# Shaping a minibinder for a DUF2384 domain-containing protein

The target, a DUF2384 domain-containing protein: MPTSSPAFPPREQLDAPDAGRVALKFFFNLMERWGCSAEQQRTLLGGVGNTTFYKYKHLPNIRLPNDTLERISYLMGIHKALSIIFSNSRERAYTWVSSPNTAAPFNGRTALDYMLAGRVVDIADVRRYLDGVRG

The starting binder, 71 residues long: DLRSLRRRLDRLTRRVRRRRLSRPTRETILQLLRFAAEFLEAAADSDGDDDFERDNAREFLDEAEKILRRA

Predicted complex (target, then binder):
Amino acid sequence: MPTSSPAFPPREQLDAPDAGRVALKFFFNLMERWGCSAEQQRTLLGGVGNTTFYKYKHLPNIRLPNDTLERISYLMGIHKALSIIFSNSRERAYTWVSSPNTAAPFNGRTALDYMLAGRVVDIADVRRYLDGVRG
Amino acid sequence: DLRSLRRRLDRLTRRVRRRRLSRPTRETILQLLRFAAEFLEAAADSDGDDDFERDNAREFLDEAEKILRRA
């Protein structure tokens, strides 16, 4: 392999209607590693209520709205980018999202706080930032 | 284990290529397999704990196989 990190694969959105179960499994596993509260998780999923969140967490074979699936796809890309950037430290890859960042667009906020504004574009902006860091 | 998951990925990919599948079903399964491959690559590049990547790869392979069996 090249001595630097591998190039990012083409950006692909998980958009299959039958992918809800596996998308949610990825999401909840990531939330455990990021240490997000239930409220934060609901916000990242699109501001879902408690009843919907419970269903997502406990019921099999859930079909997700396209908005939610798109959000999870961006989070998958963020995780991939962080894994490449911090390939020698799994801990740094998981804690980056909660570390204050002076760079635009965070301006002292954490990427997690930035994403908790709650729109899908907020998650996409973090993905775009990481693409720039990768160069 | 990572080698067994990669062998499973290869087997499922060959099964998909041999089957007559509707285009939407084929595209869905192949998308899941591409994501599984990405997780397996991330696991191989890890110099430590790769449980997260292996577990996700397994979940994506399981879902791809489930859809393939139902097709």

The target's site is mostly helical. Its nonpolar Leu14, Val22, Phe26 and Met76 lie among charged residues, including Glu12, Asp15, Arg21, Lys25, Lys80 and Arg90. The binder meets this surface with helices 2 and 3 and the loop between them.

Nothing here is measured: structures and outcomes alike are computed predictions. Each step makes substitutions in the incumbent, the best binder so far, and is compared with it.

## The nonpolar patch and its rim

Would glutamate in place of Phe52, with asparagine in place of Glu59, cost any binding? Phe52 rests against the target's Phe26, Asn29, Leu30, Arg33 and His79, while Glu59 forms a salt bridge with its Arg21 and leans on its Lys25.

Yes, predicted binding falls sharply, and no reliable complex emerges. Burying a charge where a ring sat is probably costly, though either substitution could be responsible.

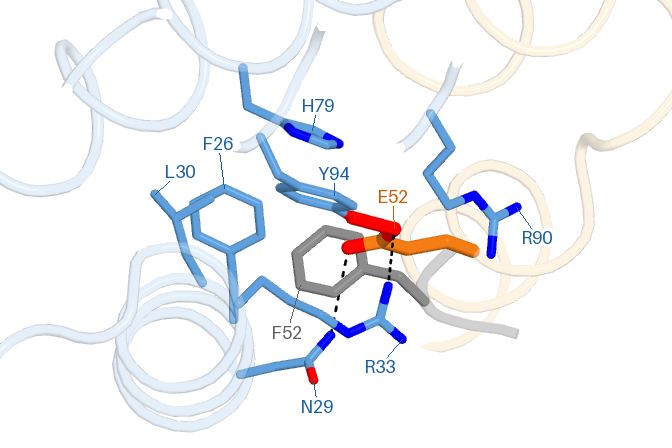
Glutamate (orange) in place of Phe52 (gray), with target residues including Phe26, Arg33 and His79 in blue. In every panel, a dashed line is a polar contact in that particular model; only those that persist from model to model count as bonds in the text.

How does serine in place of Leu32 rate? The leucine only grazes the target's Leu14, Ala19 and Val22.

Very harmful, the prediction says. Ser32 settles against target Val22, but the binder shifts, and its Gln31 loses hydrogen bonds to target Glu12 and Gln13. Leucine's bulk may help position helix 2.

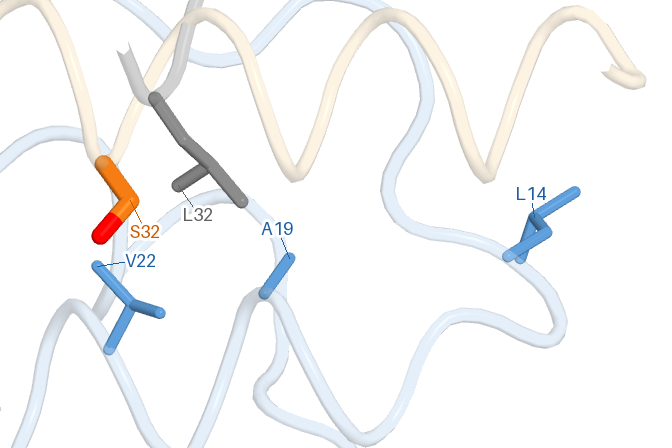
Serine in place of Leu32, beside target Leu14, Ala19 and Val22.

Is binding enhanced by valine in place of Phe35 and glycine in place of Glu59? Phe35 covers target Glu12, Leu14 and Met76, and Glu59 pairs with target Arg21.

No, predicted binding is greatly diminished, with no dependable pose. Valine probably lacks the ring's reach, while glycine removes a charge and may loosen helix 3.

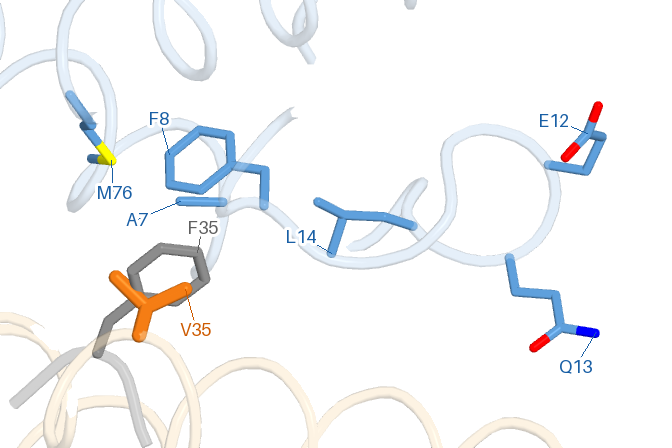
Valine in place of Phe35, near target Glu12, Leu14 and Met76.

With leucine in place of Phe60, which lies against target Leu14, Val22 and Met76, does the binder fall behind the incumbent?

It does, far behind in predicted binding, and its placement becomes uncertain. Leucine is also nonpolar, so the ring's size and shape seem to matter.

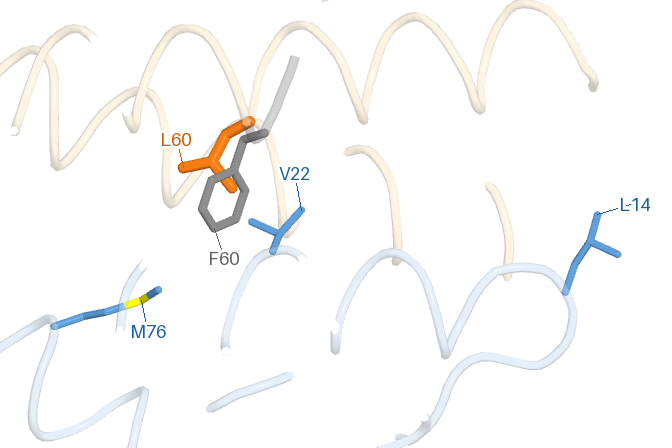
Leucine in place of Phe60, facing target Leu14, Val22 and Met76.

Which binds more strongly, the incumbent or a variant with aspartate in place of Phe52, the ring nestled among target Phe26, Leu30 and His79?

The incumbent, by a wide computed margin. The variant finds no convincing pose, plausibly because a short, charged side chain cannot replace the ring's broad packing.

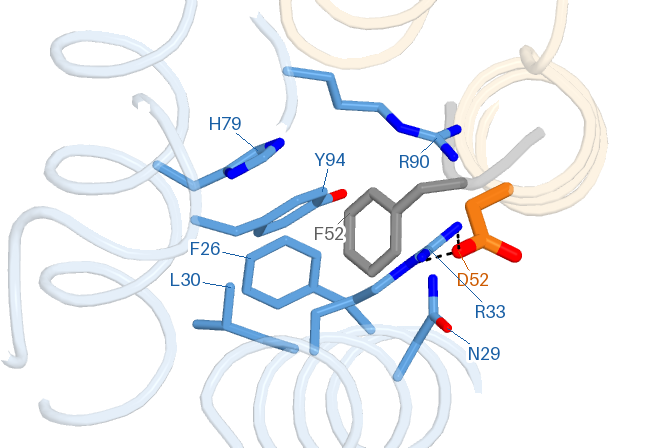
Aspartate in place of Phe52, near target Phe26, Leu30 and His79.

Would serine in place of Glu59 and histidine in place of Glu63 sacrifice binding? Both glutamates pair with target Arg21, and they touch target Lys25 and Val22 respectively.

Yes, a large loss is predicted, leaving no trustworthy arrangement. Removing both acidic partners of that arginine is a likely cause.

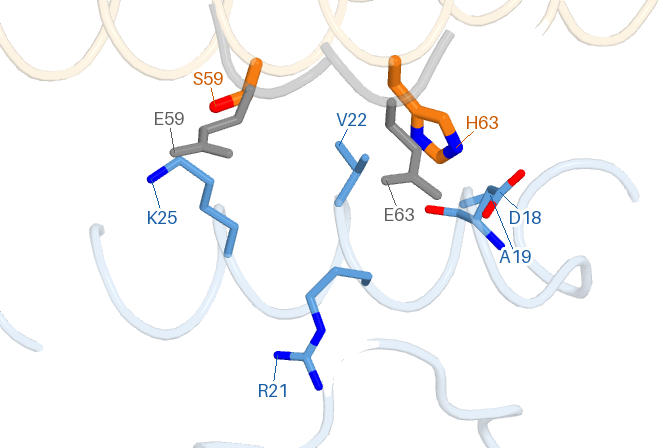
Serine in place of Glu59 and histidine in place of Glu63, near target Arg21, Val22 and Lys25.

How should we rate phenylalanine in place of Leu32 together with lysine in place of Ile67? Leu32 skims target Leu14, Ala19 and Val22, and Ile67 just reaches target Asp18.

Strongly harmful in the prediction, which cannot place the binder with confidence. The ring may be too bulky, but such light contacts explain little.

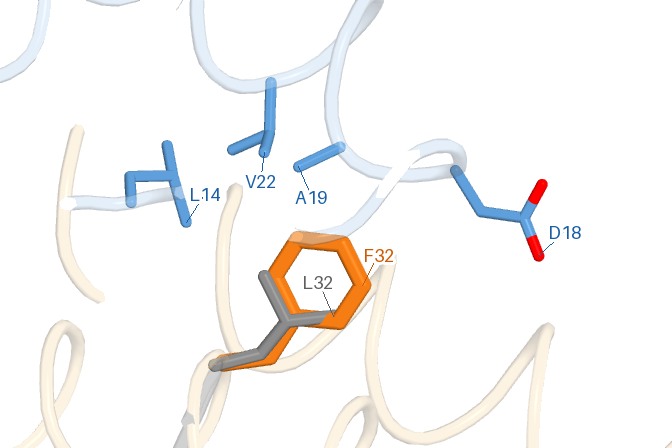
Phenylalanine in place of Leu32, overlaid on the incumbent's pose near target Leu14, Ala19 and Val22.

Do arginine in place of Phe60 and glutamate in place of Asp62 enhance binding? Phe60 sits on target Leu14, Val22 and Met76, whereas Asp62 hardly meets target Arg21.

No, modelled binding is much weaker and the pose is unresolved. A charge on the nonpolar patch is the likelier culprit, although this step does not isolate it.

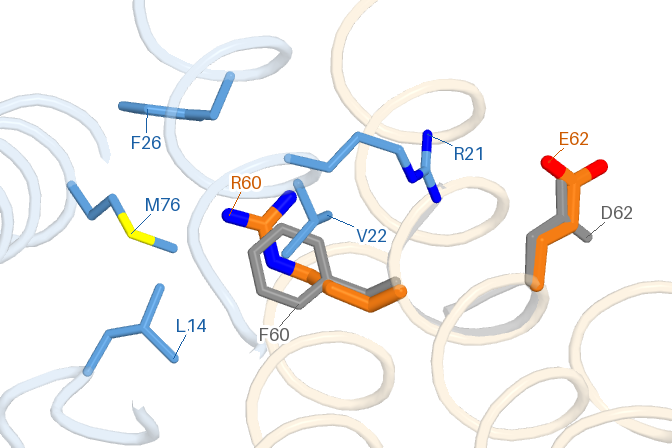
Arginine in place of Phe60 and glutamate in place of Asp62, overlaid on the incumbent's pose near target Arg21, Val22 and Met76.

With valine in place of Phe52, whose contacts run from target Phe26 to His79, is it true that the binder no longer matches the incumbent?

True, it is predicted to bind far less well, without a settled pose. Valine adds no charge, so lost aromatic packing could explain the failures of all three replacements here.

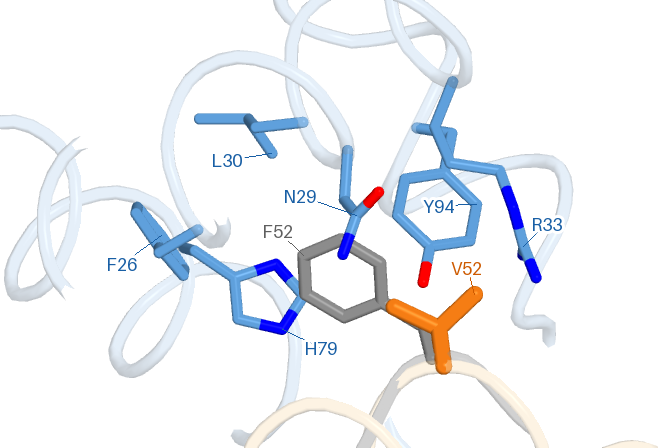
Valine in place of Phe52, overlaid on the incumbent's pose near target Phe26, Leu30 and His79.

How does phenylalanine in place of Leu32, with isoleucine in place of Asp47, rank against the incumbent? Leu32 lightly touches the patch around target Ala19, and Asp47 brushes target Ser87 and Asn88.

The incumbent is predicted to be much stronger, and the variant has no reliable placement. Both variants with Phe32 fare badly, which suggests crowding, but neither tests it alone.

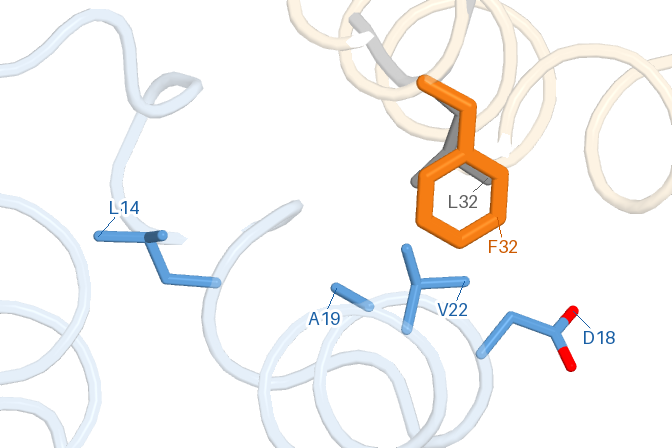
Phenylalanine in place of Leu32, beside target Leu14, Asp18, Ala19 and Val22.

## The polar contacts of the two helices

Would glutamine in place of Glu59, the neighbor of target Arg21 and Lys25, cost binding?

Yes, the computed loss is large, and no clear complex remains. Glutamine keeps roughly the same shape without the charge, which points to the salt bridge as the important feature.

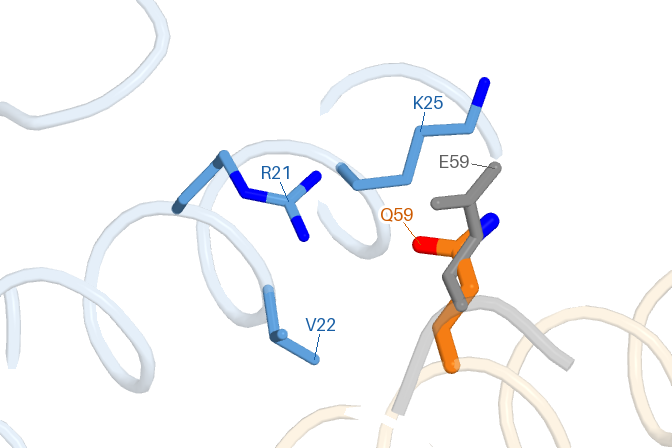
Glutamine in place of Glu59, near target Arg21, Val22 and Lys25.

How do arginine in place of Gln31 and histidine in place of Arg34 rate? Gln31 hydrogen-bonds to target Glu12, Asp15 and the surrounding loop backbone, while Arg34 pairs with that same Glu12.

Very harmful to predicted binding. Arg31 forms a salt bridge with target Asp15, and binder Glu41 gains one with target Lys80, but His34 holds no lasting contact. The new pairs apparently cannot replace the original network.

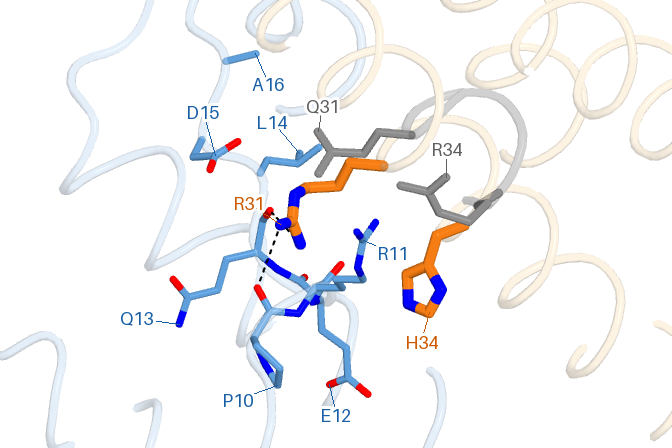
Arginine in place of Gln31 and histidine in place of Arg34, along target Pro10 to Ala16.

Is binding improved by leucine in place of both Glu59 and Phe60? The glutamate engages target Arg21 and Lys25, and the ring covers target Leu14, Val22 and Met76.

No, it is expected to drop steeply, and the pose is uncertain. This fits the earlier losses from Leu60 alone and from neutralizing position 59. The starting design is still the incumbent.

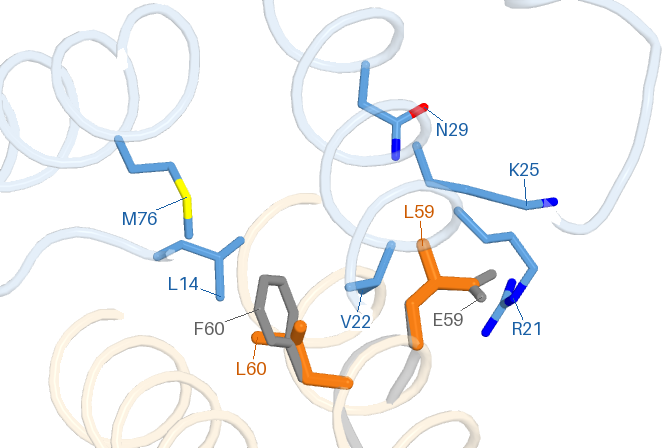
Leucine in place of both Glu59 and Phe60, overlaid on the incumbent's pose near target Leu14, Arg21, Lys25 and Met76.

## The end of helix 2 and the loop

With isoleucine in place of Ala42 and threonine in place of Asp47, does the binder fall behind the incumbent? Ala42 scarcely reaches target Arg90, and Asp47 only brushes target Ser87 and Asn88.

No, it is predicted to bind better, and both substitutions are carried forward. Ile42 lies against target Lys80 and Ser83, while Thr47 makes a backbone-to-backbone hydrogen bond with target Ser87. A filled gap, a better-seated loop or both may account for the gain.

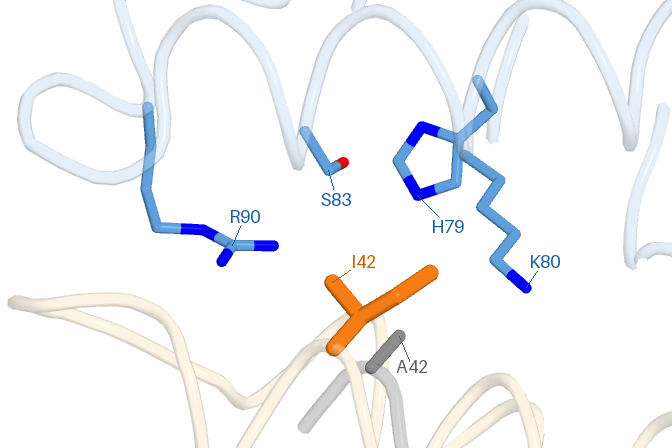
Isoleucine in place of Ala42, near target His79, Lys80, Ser83 and Arg90.

Which is stronger, this new incumbent or a variant with valine in place of Ser46, a hydrogen-bond partner of target Arg90?

The variant appears stronger in the prediction and becomes the incumbent. Val46 rests against the arginine, whose long carbon stem may suit a small nonpolar neighbor.

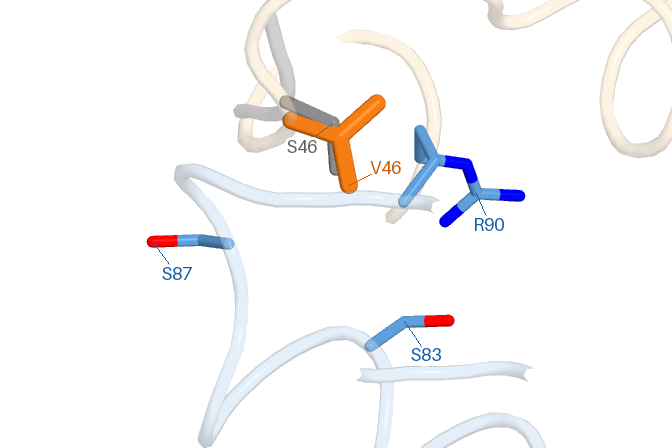
Valine in place of Ser46, beside target Ser83, Ser87 and Arg90.

Would lysine in place of Glu41, which has only glancing contact with target Lys80, cost binding?

No, predicted binding is retained, and the incumbent stays. Lys41 finds no steady partner, while binder Asn56 picks up contact with target Phe26. Position 41 is probably too peripheral for its charge to matter much.

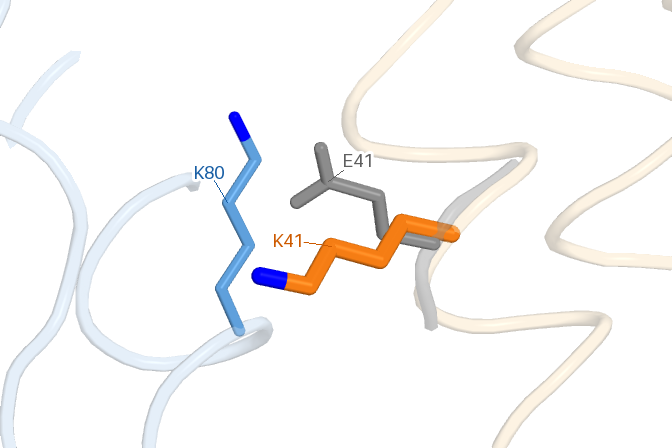
Lysine in place of Glu41, near target Lys80.

How do phenylalanine in place of Glu38 and lysine in place of Val46 rate? In this incumbent, Glu38 merely grazes target Lys80, and Val46 leans on target Arg90.

Severely harmful, as modelled. Phe38 does press against target Met76 and Lys80, but Lys46 only skims target Ser83. The hydrogen bonds from binder Thr47 to target Ser87 and from binder Gln31 to target Asp15 disappear. Lysine may be repelled by Arg90, or the ring may unseat helix 2.

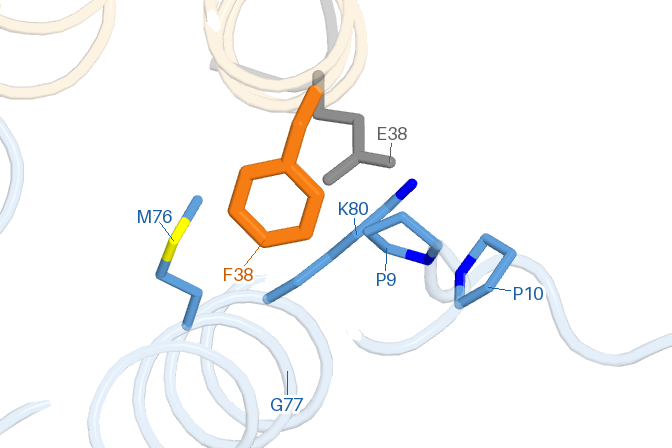
Phenylalanine in place of Glu38, near target Pro9, Pro10, Met76 and Lys80.

## Across the binding face

Is binding enhanced by asparagine in place of Thr28 and alanine in place of Phe60? Thr28 touches target Ala16, and Phe60 spans target Leu14, Val22 and Met76.

No, computed binding is far weaker. Asn28 and Ala60 make only faint contact with target Gln13 and Val22 respectively. Binder Phe35 moves from target Leu14 to Val22, and binder Gln31 releases target Asp15. Given the earlier steps, the missing ring is the main suspect.

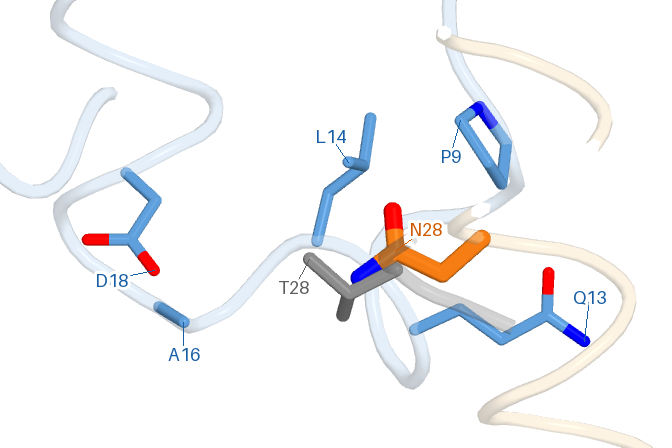
Asparagine in place of Thr28, near target Gln13, Leu14 and Ala16.

With aspartate in place of Glu53, which hydrogen-bonds to target His79 and pairs with target Arg90, does the binder lose ground?

No, it is predicted to bind about as well, and the incumbent is kept. Asp53 preserves both interactions, so the shorter acid apparently still reaches. Binder Val46 adds contact with target Ser83 and Ser87, while binder Phe39 leaves target Met76.

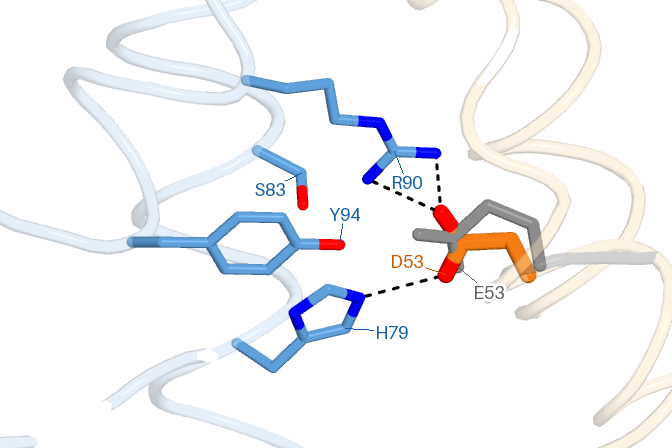
Aspartate in place of Glu53, near target His79, Ser83, Arg90 and Tyr94.

## The whole interface

The best design carries isoleucine in place of Ala42, valine in place of Ser46 and threonine in place of Asp47. It is predicted to bind far better than the start, with a confidently modelled interface.

Its sequence: DLRSLRRRLDRLTRRVRRRRLSRPTRETILQLLRFAAEFLEIAADVTGDDDFERDNAREFLDEAEKILRRA

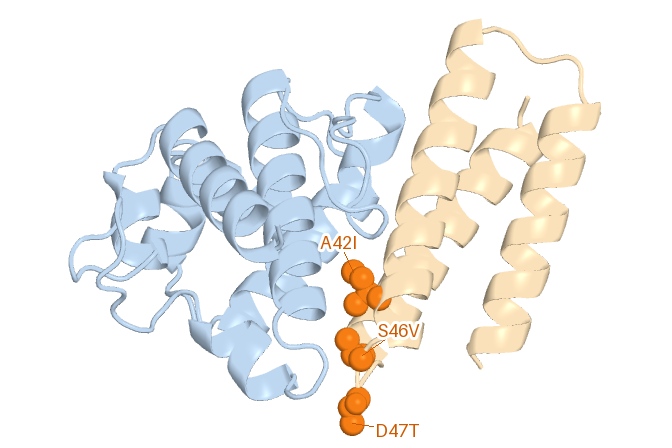
The final complex, with the target pale blue, the binder pale orange and the substituted Ile42, Val46 and Thr47 side chains as orange spheres.

The predictions favor large aromatic side chains at binder positions 52 and 60, where even smaller nonpolar residues fare badly. Phe35 probably belongs with them, though it is never changed alone. Leucine suits position 32, where serine, and possibly a bulky ring, should be avoided.

Around this core, they favor a negative charge at binder position 59, and probably 63, facing target Arg21. Binder Gln31 and Arg34 are best kept together against the target loop that holds Glu12 and Asp15. Either acid serves at binder position 53, and position 41 tolerates a reversed charge.

Near target Lys80, Ser87 and Arg90, the predictions favor the binder's branched Ile42 and Thr47 as a pair, along with nonpolar Val46. They disfavor combining lysine at position 46 with phenylalanine at position 38.